Researcher: The target is the SecDF P1 head subdomain domain-containing protein, from bacteria.

Target sequence: MRTALPLLVGVALTLAGCMPGATPAVQTVERHAPRPGVDVRLSAVDADGKGTQAQWQGETLALREPPIADSADIADVRYVLDAGQEPGLQIRYRPEARQRIHDGTAALVGQRAAISVDGRVLMVATVKGPFGESMMLSGLPSVAEAQALARHITGK

Starting minibinder: MRDWDIRVEPDGDDDTYFVYVDGRRVAVIQRDPNGRFVLNWYDLDDDDEDFDEILALVLAEFRRLRAAQ

Predicted complex (target, then binder):
């Protein structure tokens, strides 16, 4: 019966060691614009094979020229980690570009679009509706790779 | 903390989800063939702090919906 001290120590350790970021919030780094010279693009995938050739998970894609959006249309990029521990990358478009991107993606409903960085395709999705404010990629291979990608794009 | 009304609803399958904030469709979430999700925003006239809060709630609701499937 000489063990009353462990309760106090246990409470202290719990308070010190068990303060997880338990609120449902994303973990992020600062937003930064794409660095000069990085080539981020949103492109339609051409079903007839016309355009710039790129690889996506063993598939050869033809990316239509011009892209719907490029690095000049991007306000900022950041790393995001959600409560499920999945690393993500958020790309936010400049307000001045949003209407054109919206109209360009509206013209693509039912067709595929690709996001690429320096010619490497990161994601392909069928356009289900117009968009133009931002895009978030999820399921990147790892936290380290998602952070490295964000640093590559932004130089930060 | 704002009291956002967040809904995430599948579009008849588990590859496409529509996102509503306060009754307005603001985004779509789509799975590619390899299981990655892309979240695309239509319009959300909010400052950065509100956007981050909404994003966190949307992703939490999306994860809950997927876990129930």
């Amino acid at each position: 019966m000489r063990t009353a001290l462990p309760l106090l120590v246990g409470v202290a350790l719990t308070l010190a060691g068990c303060m997880p970021g338990a609120t449902p919030a994303v973990q992020t780094v600062e937003r930064h614009a794409p660095r000069p010279g990085v080539d981020v693009r949103l492109s339609a995938v051409d079903a007839d094979g016309k355009g710039t050739q790129a690889q996506w998970q063993g598939e050869t894609l033809a990316l239509r020229e011009p892209p719907i959006a490029d690095s000049a249309d991007i306000a900022d990029v950041r790393y995001v980690l959600d409560a499920g521990q999945e690393p993500g990358l958020q790309i936010r478009y400049r307000p001045e570009a949003r209407q054109r991107i919206h109209d360009g993606t509206a013209a693509l409903v039912g067709q595929r679009a690709a996001i690429s960085v320096d010619g490497r395709v990161l994601m392909v999705a069928t356009v289900k509706g117009p968009f133009g404010e931002s895009m978030m990629l999820s399921g990147l291979p790892s936290v380290a790779e998602a952070q490295a990608l964000a640093r590559h794009i932004t130089g930060k | 903390m704002r009291d956002w009304d967040i809904r995430v609803e599948p579009d008849g399958d588990d590859d496409t989800y529509f996102v509503y904030v306060d009754g307005r469709r603001v985004a779509v979430i789509q799975r590619d063939p390899n299981g990655r999700f892309v979240l695309n925003w239509y319009d959300l006239d909010d400052d950065d702090e509100d956007f981050d809060e909404i994003l966190a709630l949307v992703l939490a609701e999306f994860r809950r919906l997927r876990a129930a499937q």

Modeller: All structures and binding outcomes here come from computer prediction rather than measurement.

Researcher: Does Q30R+D52E+A56V in the binder favour binding or disfavour it?

Modeller: It is predicted to disfavour it strongly. In the starting design, our baseline, Q30 hydrogen-bonds to the backbone of target T126, helix residue D52 forms salt bridges with target R31 and R78, and A56 rests on target P24 and A25. Larger side chains may crowd these spots, but the mutant has no reliable pose to inspect.

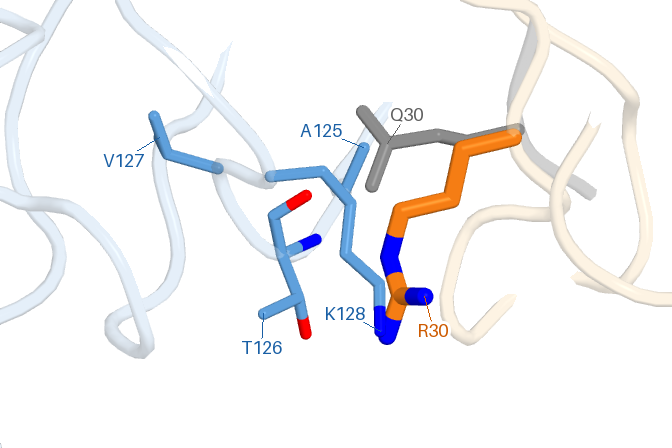
Q30R overlaid on the baseline pose near target T126 and K128, with the old side chain gray, the new orange and target residues blue. Dashes in these pictures mark polar contacts in a single prediction; the text follows the consensus of the predictions, so the two can differ.

Researcher: How does D32G+F51W change binding?

Modeller: It erodes predicted binding. Strand residue D32 lies against target M123, and helix residue F51 against target Q90. Glycine may loosen the strand and tryptophan may be too bulky, though the mutant's placement is uncertain.

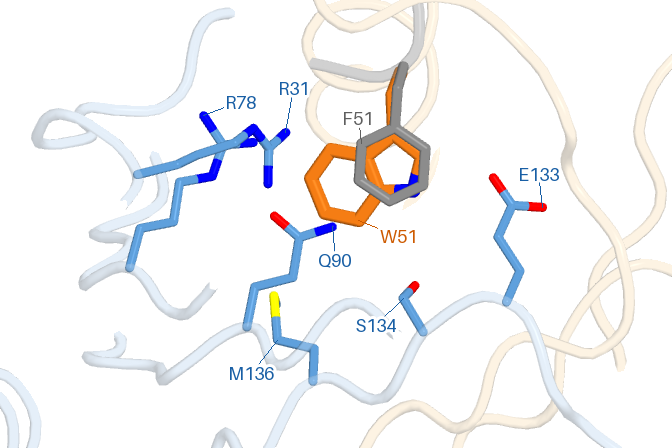
F51W near target R78, Q90 and M136.

Researcher: What's the binding outcome of N40K+D52Y?

Modeller: A large predicted reduction, with no dependable pose. Lysine puts a charge where strand residue N40 meets target F131, while tyrosine removes the charge that pairs D52 with the target's arginines. Either could be costly.

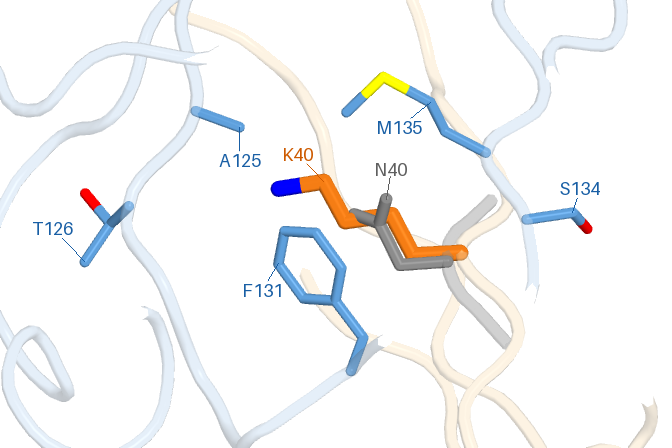
N40K overlaid on the baseline pose near target F131 and M135.

Researcher: What does Q30D+A60E do to affinity?

Modeller: It lowers predicted affinity sharply. Both add negative charge, one where Q30 bonds to the target backbone, the other where helix residue A60 touches target P24. Partly burying those charges could hurt, but no clear pose emerges.

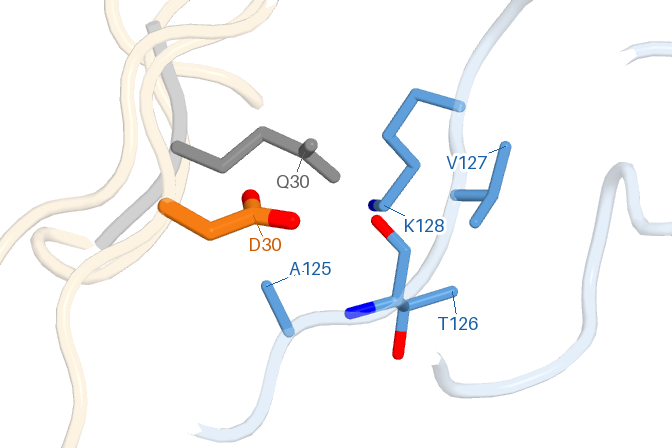
Q30D near target T126 and K128.

Researcher: Does T16I+D48E+A56V favour binding or disfavour it?

Modeller: It heavily disfavours predicted binding and leaves the pose unresolved. In the baseline, strand residue T16 touches target K128 and loop residue D48 pairs with target R92. A56V recurs, hinting at limited room by target P24, though it never appears alone.

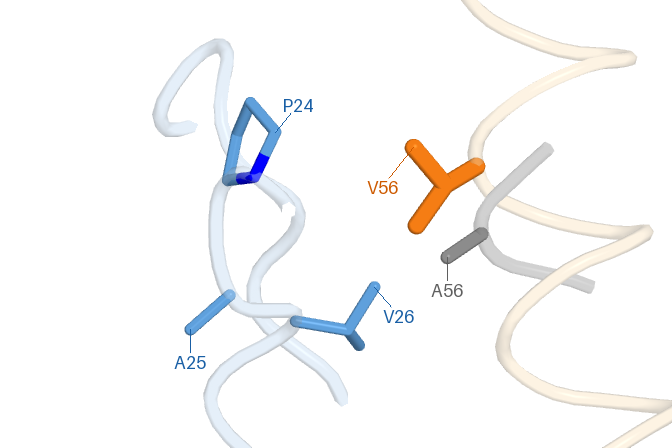
A56V beside target P24, A25 and V26.

Researcher: How does D43R+L55T change binding?

Modeller: It erodes computed binding. Loop residue D43 sits near the like charge of target E133, so arginine looks attractive, but threonine shrinks the helix's hydrophobic contact with target M136. Without a trustworthy pose, their effects stay entangled.

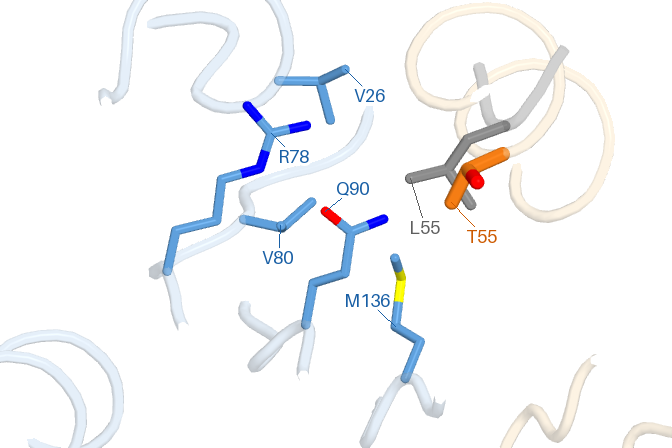
L55T near target V26, V80 and M136.

Researcher: What's the binding outcome of W41L+A60T?

Modeller: A predicted reduction. W41 pairs backbone to backbone with target G132, E133 and S134, whereas leucine only grazes that stretch. T60 loses target P24, the pose shifts, and binder F37 loses its backbone bond to target S138. Disrupted strand pairing probably contributes.

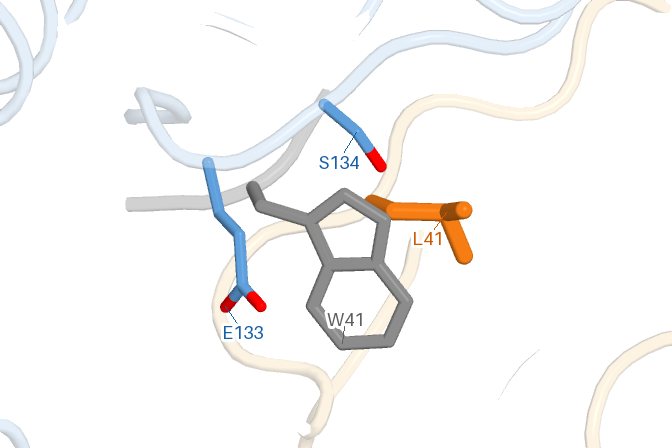
W41L beside target E133 and S134.

Researcher: What does Q30I+Y42R+L55F do to affinity?

Modeller: It lowers modelled affinity, and the placement becomes doubtful. Isoleucine cannot make Q30's side-chain hydrogen bond, arginine replaces a loop ring lying on target G129, P130 and F131, and phenylalanine adds bulk by target M136.

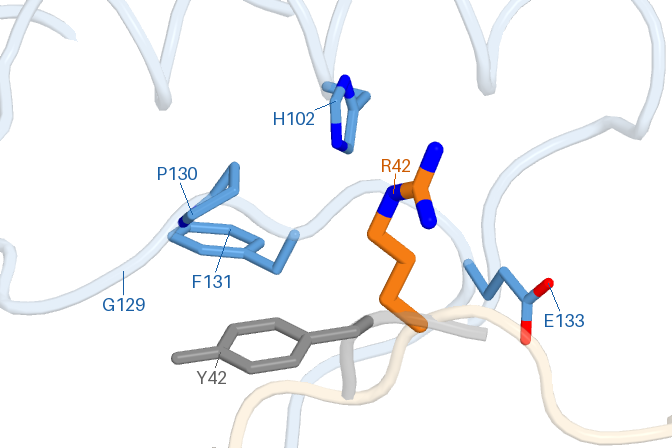
Y42R near target G129, P130 and F131.

Researcher: Does R36G+D46E favour binding or disfavour it?

Modeller: It favours predicted binding and becomes the baseline. Strand residue R36 gives up hydrogen bonds to the backbone of target L122 and G139, and position 46 has no steady contact before or after. However, binder F37 now leans on target S138, and binder R66 pairs with target E86. Removing the long arginine may let the strand settle.

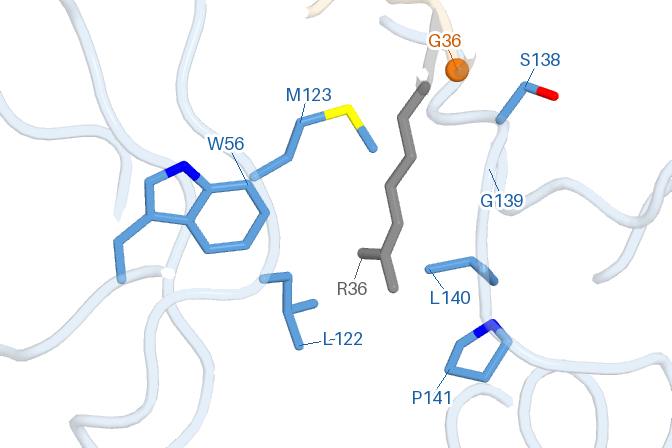
R36G near target L122, M123, S138 and G139.

Researcher: How does D13A+D32E+F51L change binding?

Modeller: It erodes predicted binding. E32 gains contact with target A125, but A13 loses a faint touch on target K128, and L51 no longer reaches target Q90. The phenyl ring may be what spans that gap.

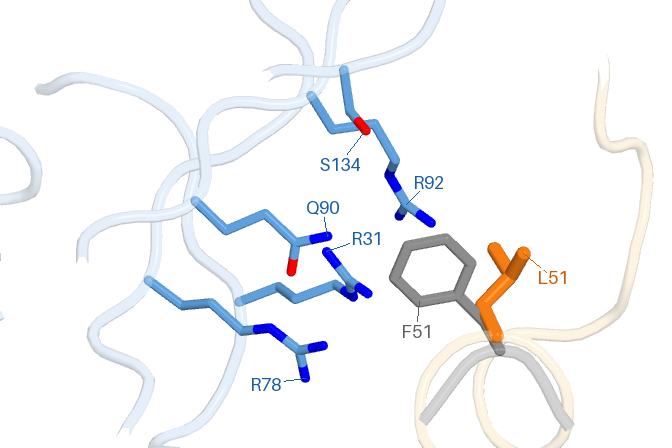
F51L near target Q90 and R92.

Researcher: What's the binding outcome of D15N+F51D+D52G?

Modeller: A steep predicted reduction, without a credible pose. D15 has no steady contact, so I suspect the helix: it gives up the ring against target Q90 and the salt bridge to target R78, and glycine tends to destabilise helices.

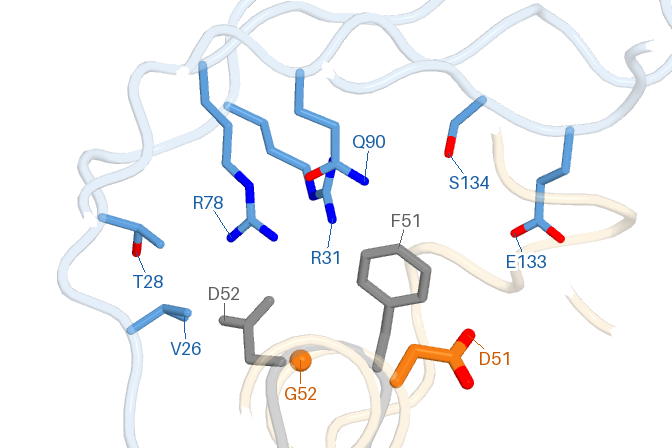
F51D+D52G overlaid on the baseline pose near target R78 and Q90.

Researcher: What does Q30N+N40H+R63Y do to affinity?

Modeller: It lowers expected affinity. N30 loses the bond to target T126, and H40 keeps target F131 but loses M135. On the helix, Y63 trades a salt bridge with target D82 for hydrogen bonds to target D82 and E86. That acidic patch may prefer a positive charge.

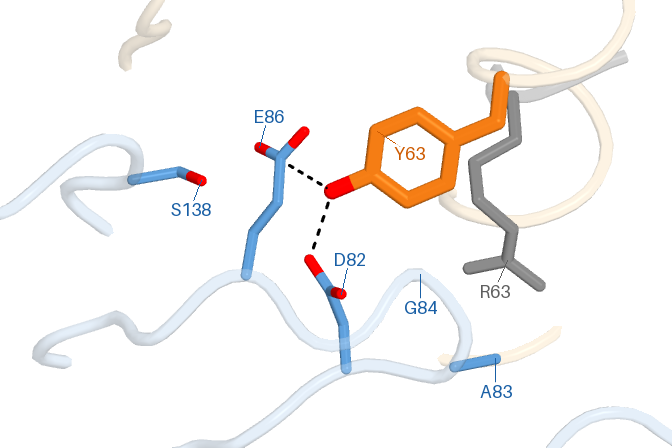
R63Y beside target D82, G84 and E86.

Researcher: Does Y42F+D43L+L44I favour binding or disfavour it?

Modeller: It strongly disfavours modelled binding. In this loop, Y42 touches target P130 and the backbone of L44 bonds to target E133. The loop becomes more hydrophobic and may change shape, but the pose is too uncertain to tell.

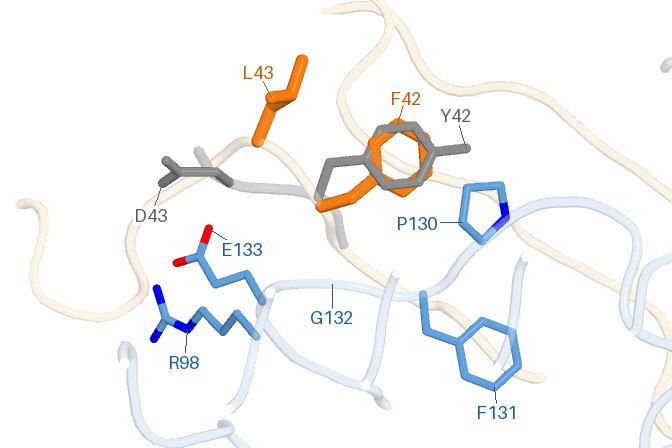
Y42F+D43L overlaid on the baseline pose near target P130 and E133.

Researcher: How does Q30N+V38L+D43A change binding?

Modeller: It boosts predicted binding, and all these mutations carry forward. On the pairing strand, L38 exchanges target M123 for I115 and F131 while keeping M135 and L137, plausibly filling that hydrophobic patch better. A43 removes the like charge near target E133. N30 keeps the bond to target T126 here and touches A125, so its behaviour seems to depend on context.

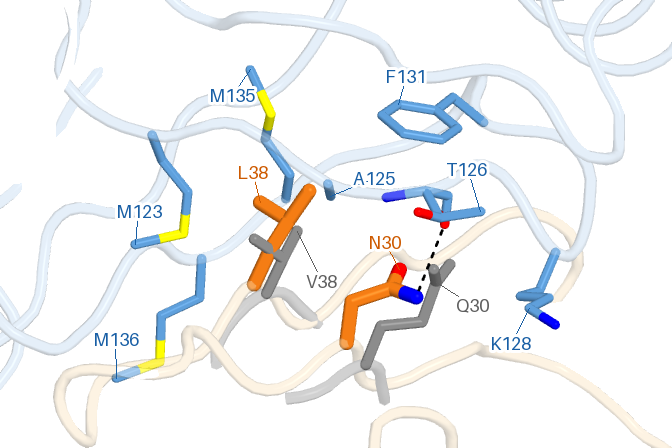
V38L+Q30N near target A125, T126, F131 and M135.

Researcher: What's the binding outcome of L39V+L44E+F51L?

Modeller: A large computed reduction. V39 preserves strand pairing with target M136, but E44 loses the backbone bond to target E133 and brings a like charge nearby. L51 again misses target Q90, and the helix loses contact with target A25 and V26, suggesting it sits less snugly.

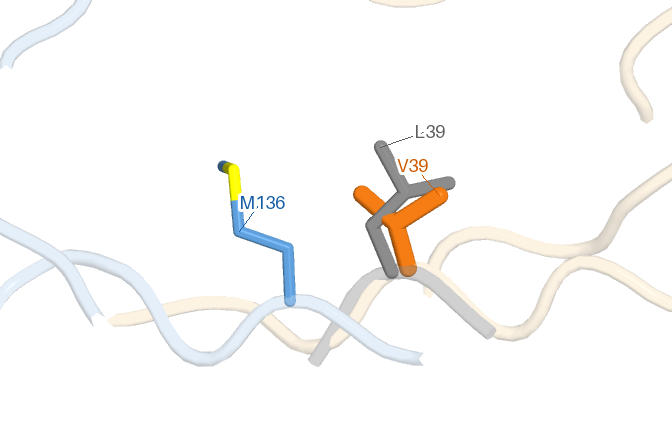
L39V beside target M136.

Researcher: What does D32T+L38T+F51I do to affinity?

Modeller: It lowers predicted affinity greatly. T32 gains firmer contact with target M123, but the smaller, polar T38 only skims the hydrophobic patch, and I51 loses target Q90. Both losses probably matter.

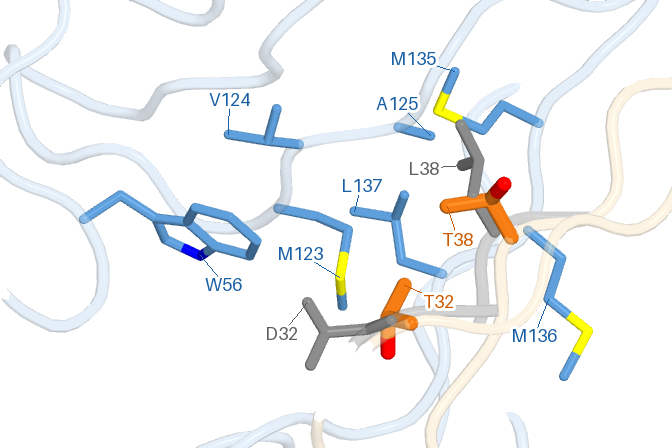
L38T+D32T near target W56, M123 and L137.

Researcher: Does Y42D+L59F+R66N favour binding or disfavour it?

Modeller: It is predicted to disfavour it greatly. D42 leaves target P130 for G132, and N66 loses the salt bridge to target E86, while F59 keeps the helix's contacts with target D82 and M136. Binder L44, D48 and F51 also lose contacts, so the disturbance appears to spread.

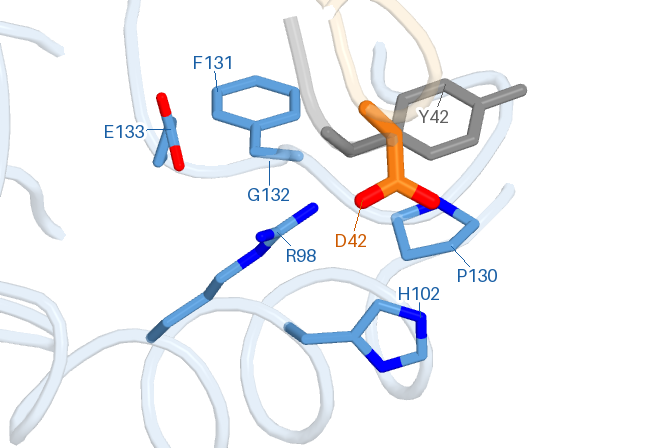
Y42D near target P130, G132 and E133.

Researcher: How does D15I+N34R+L44F change binding?

Modeller: It boosts predicted binding greatly and becomes the baseline. Loop residue R34 keeps the hydrogen bond to target Q57, lies against target W56 and forms a salt bridge with target E59. Arginine's reach and charge make it the likeliest contributor, although it isn't isolated. I15 makes no steady contact, F44 gives up the backbone bond to target E133, and binder N30 switches its bond from target T126 to K128.

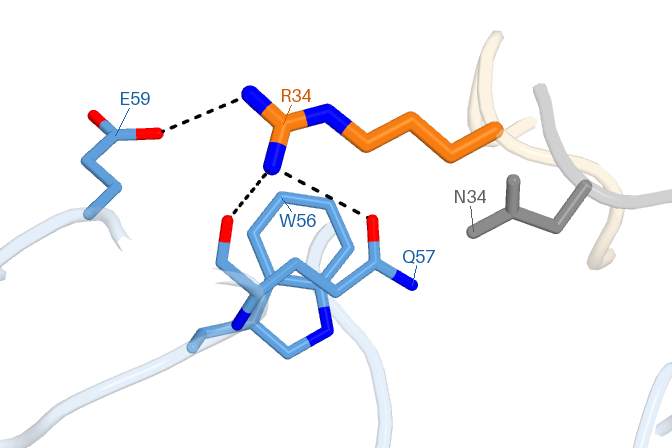
N34R beside target W56, Q57 and E59.

Researcher: Which design is best overall?

Modeller: That last mutant, combining R36G+D46E, Q30N+V38L+D43A and D15I+N34R+L44F. Its predicted binding is far better than the starting design's, and its modelled interface is confident.

Final sequence: MRDWDIRVEPDGDDITYFVYVDGRRVAVINRDPRGGFLLNWYAFDEDDEDFDEILALVLAEFRRLRAAQ

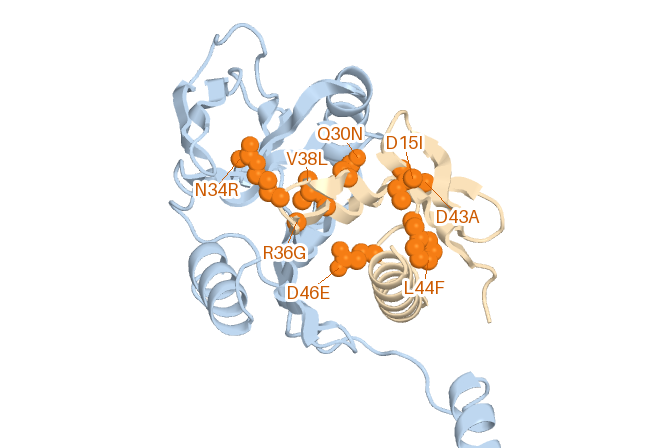
The final complex, with the target pale blue, the binder pale orange and side chains that differ from the start as orange spheres.

Researcher: What does this target want from a binder?

Modeller: The predictions favour a strand that pairs through binder F37, L39 and W41 with the target's E133 to S138 stretch, with leucine at 38 filling the patch around target I115, F131 and L137. They favour keeping binder Y42 on target P130, F51 on target Q90, and small alanines at 56 and 60 against target P24.

Around that core, they favour complementary charges: binder R34, R63 and R66 facing target E59, D82 and E86, and binder E46, D47 and D52 facing target R31, R78 and R92. Small residues at 36 and 43 and a neutral amide at 30 also suit the models.

The changes to avoid appear to be replacing binder F51 or D52, shrinking W41, making position 38 polar, and adding acids near target E133. Since every mutant combines mutations, these preferences remain inferences.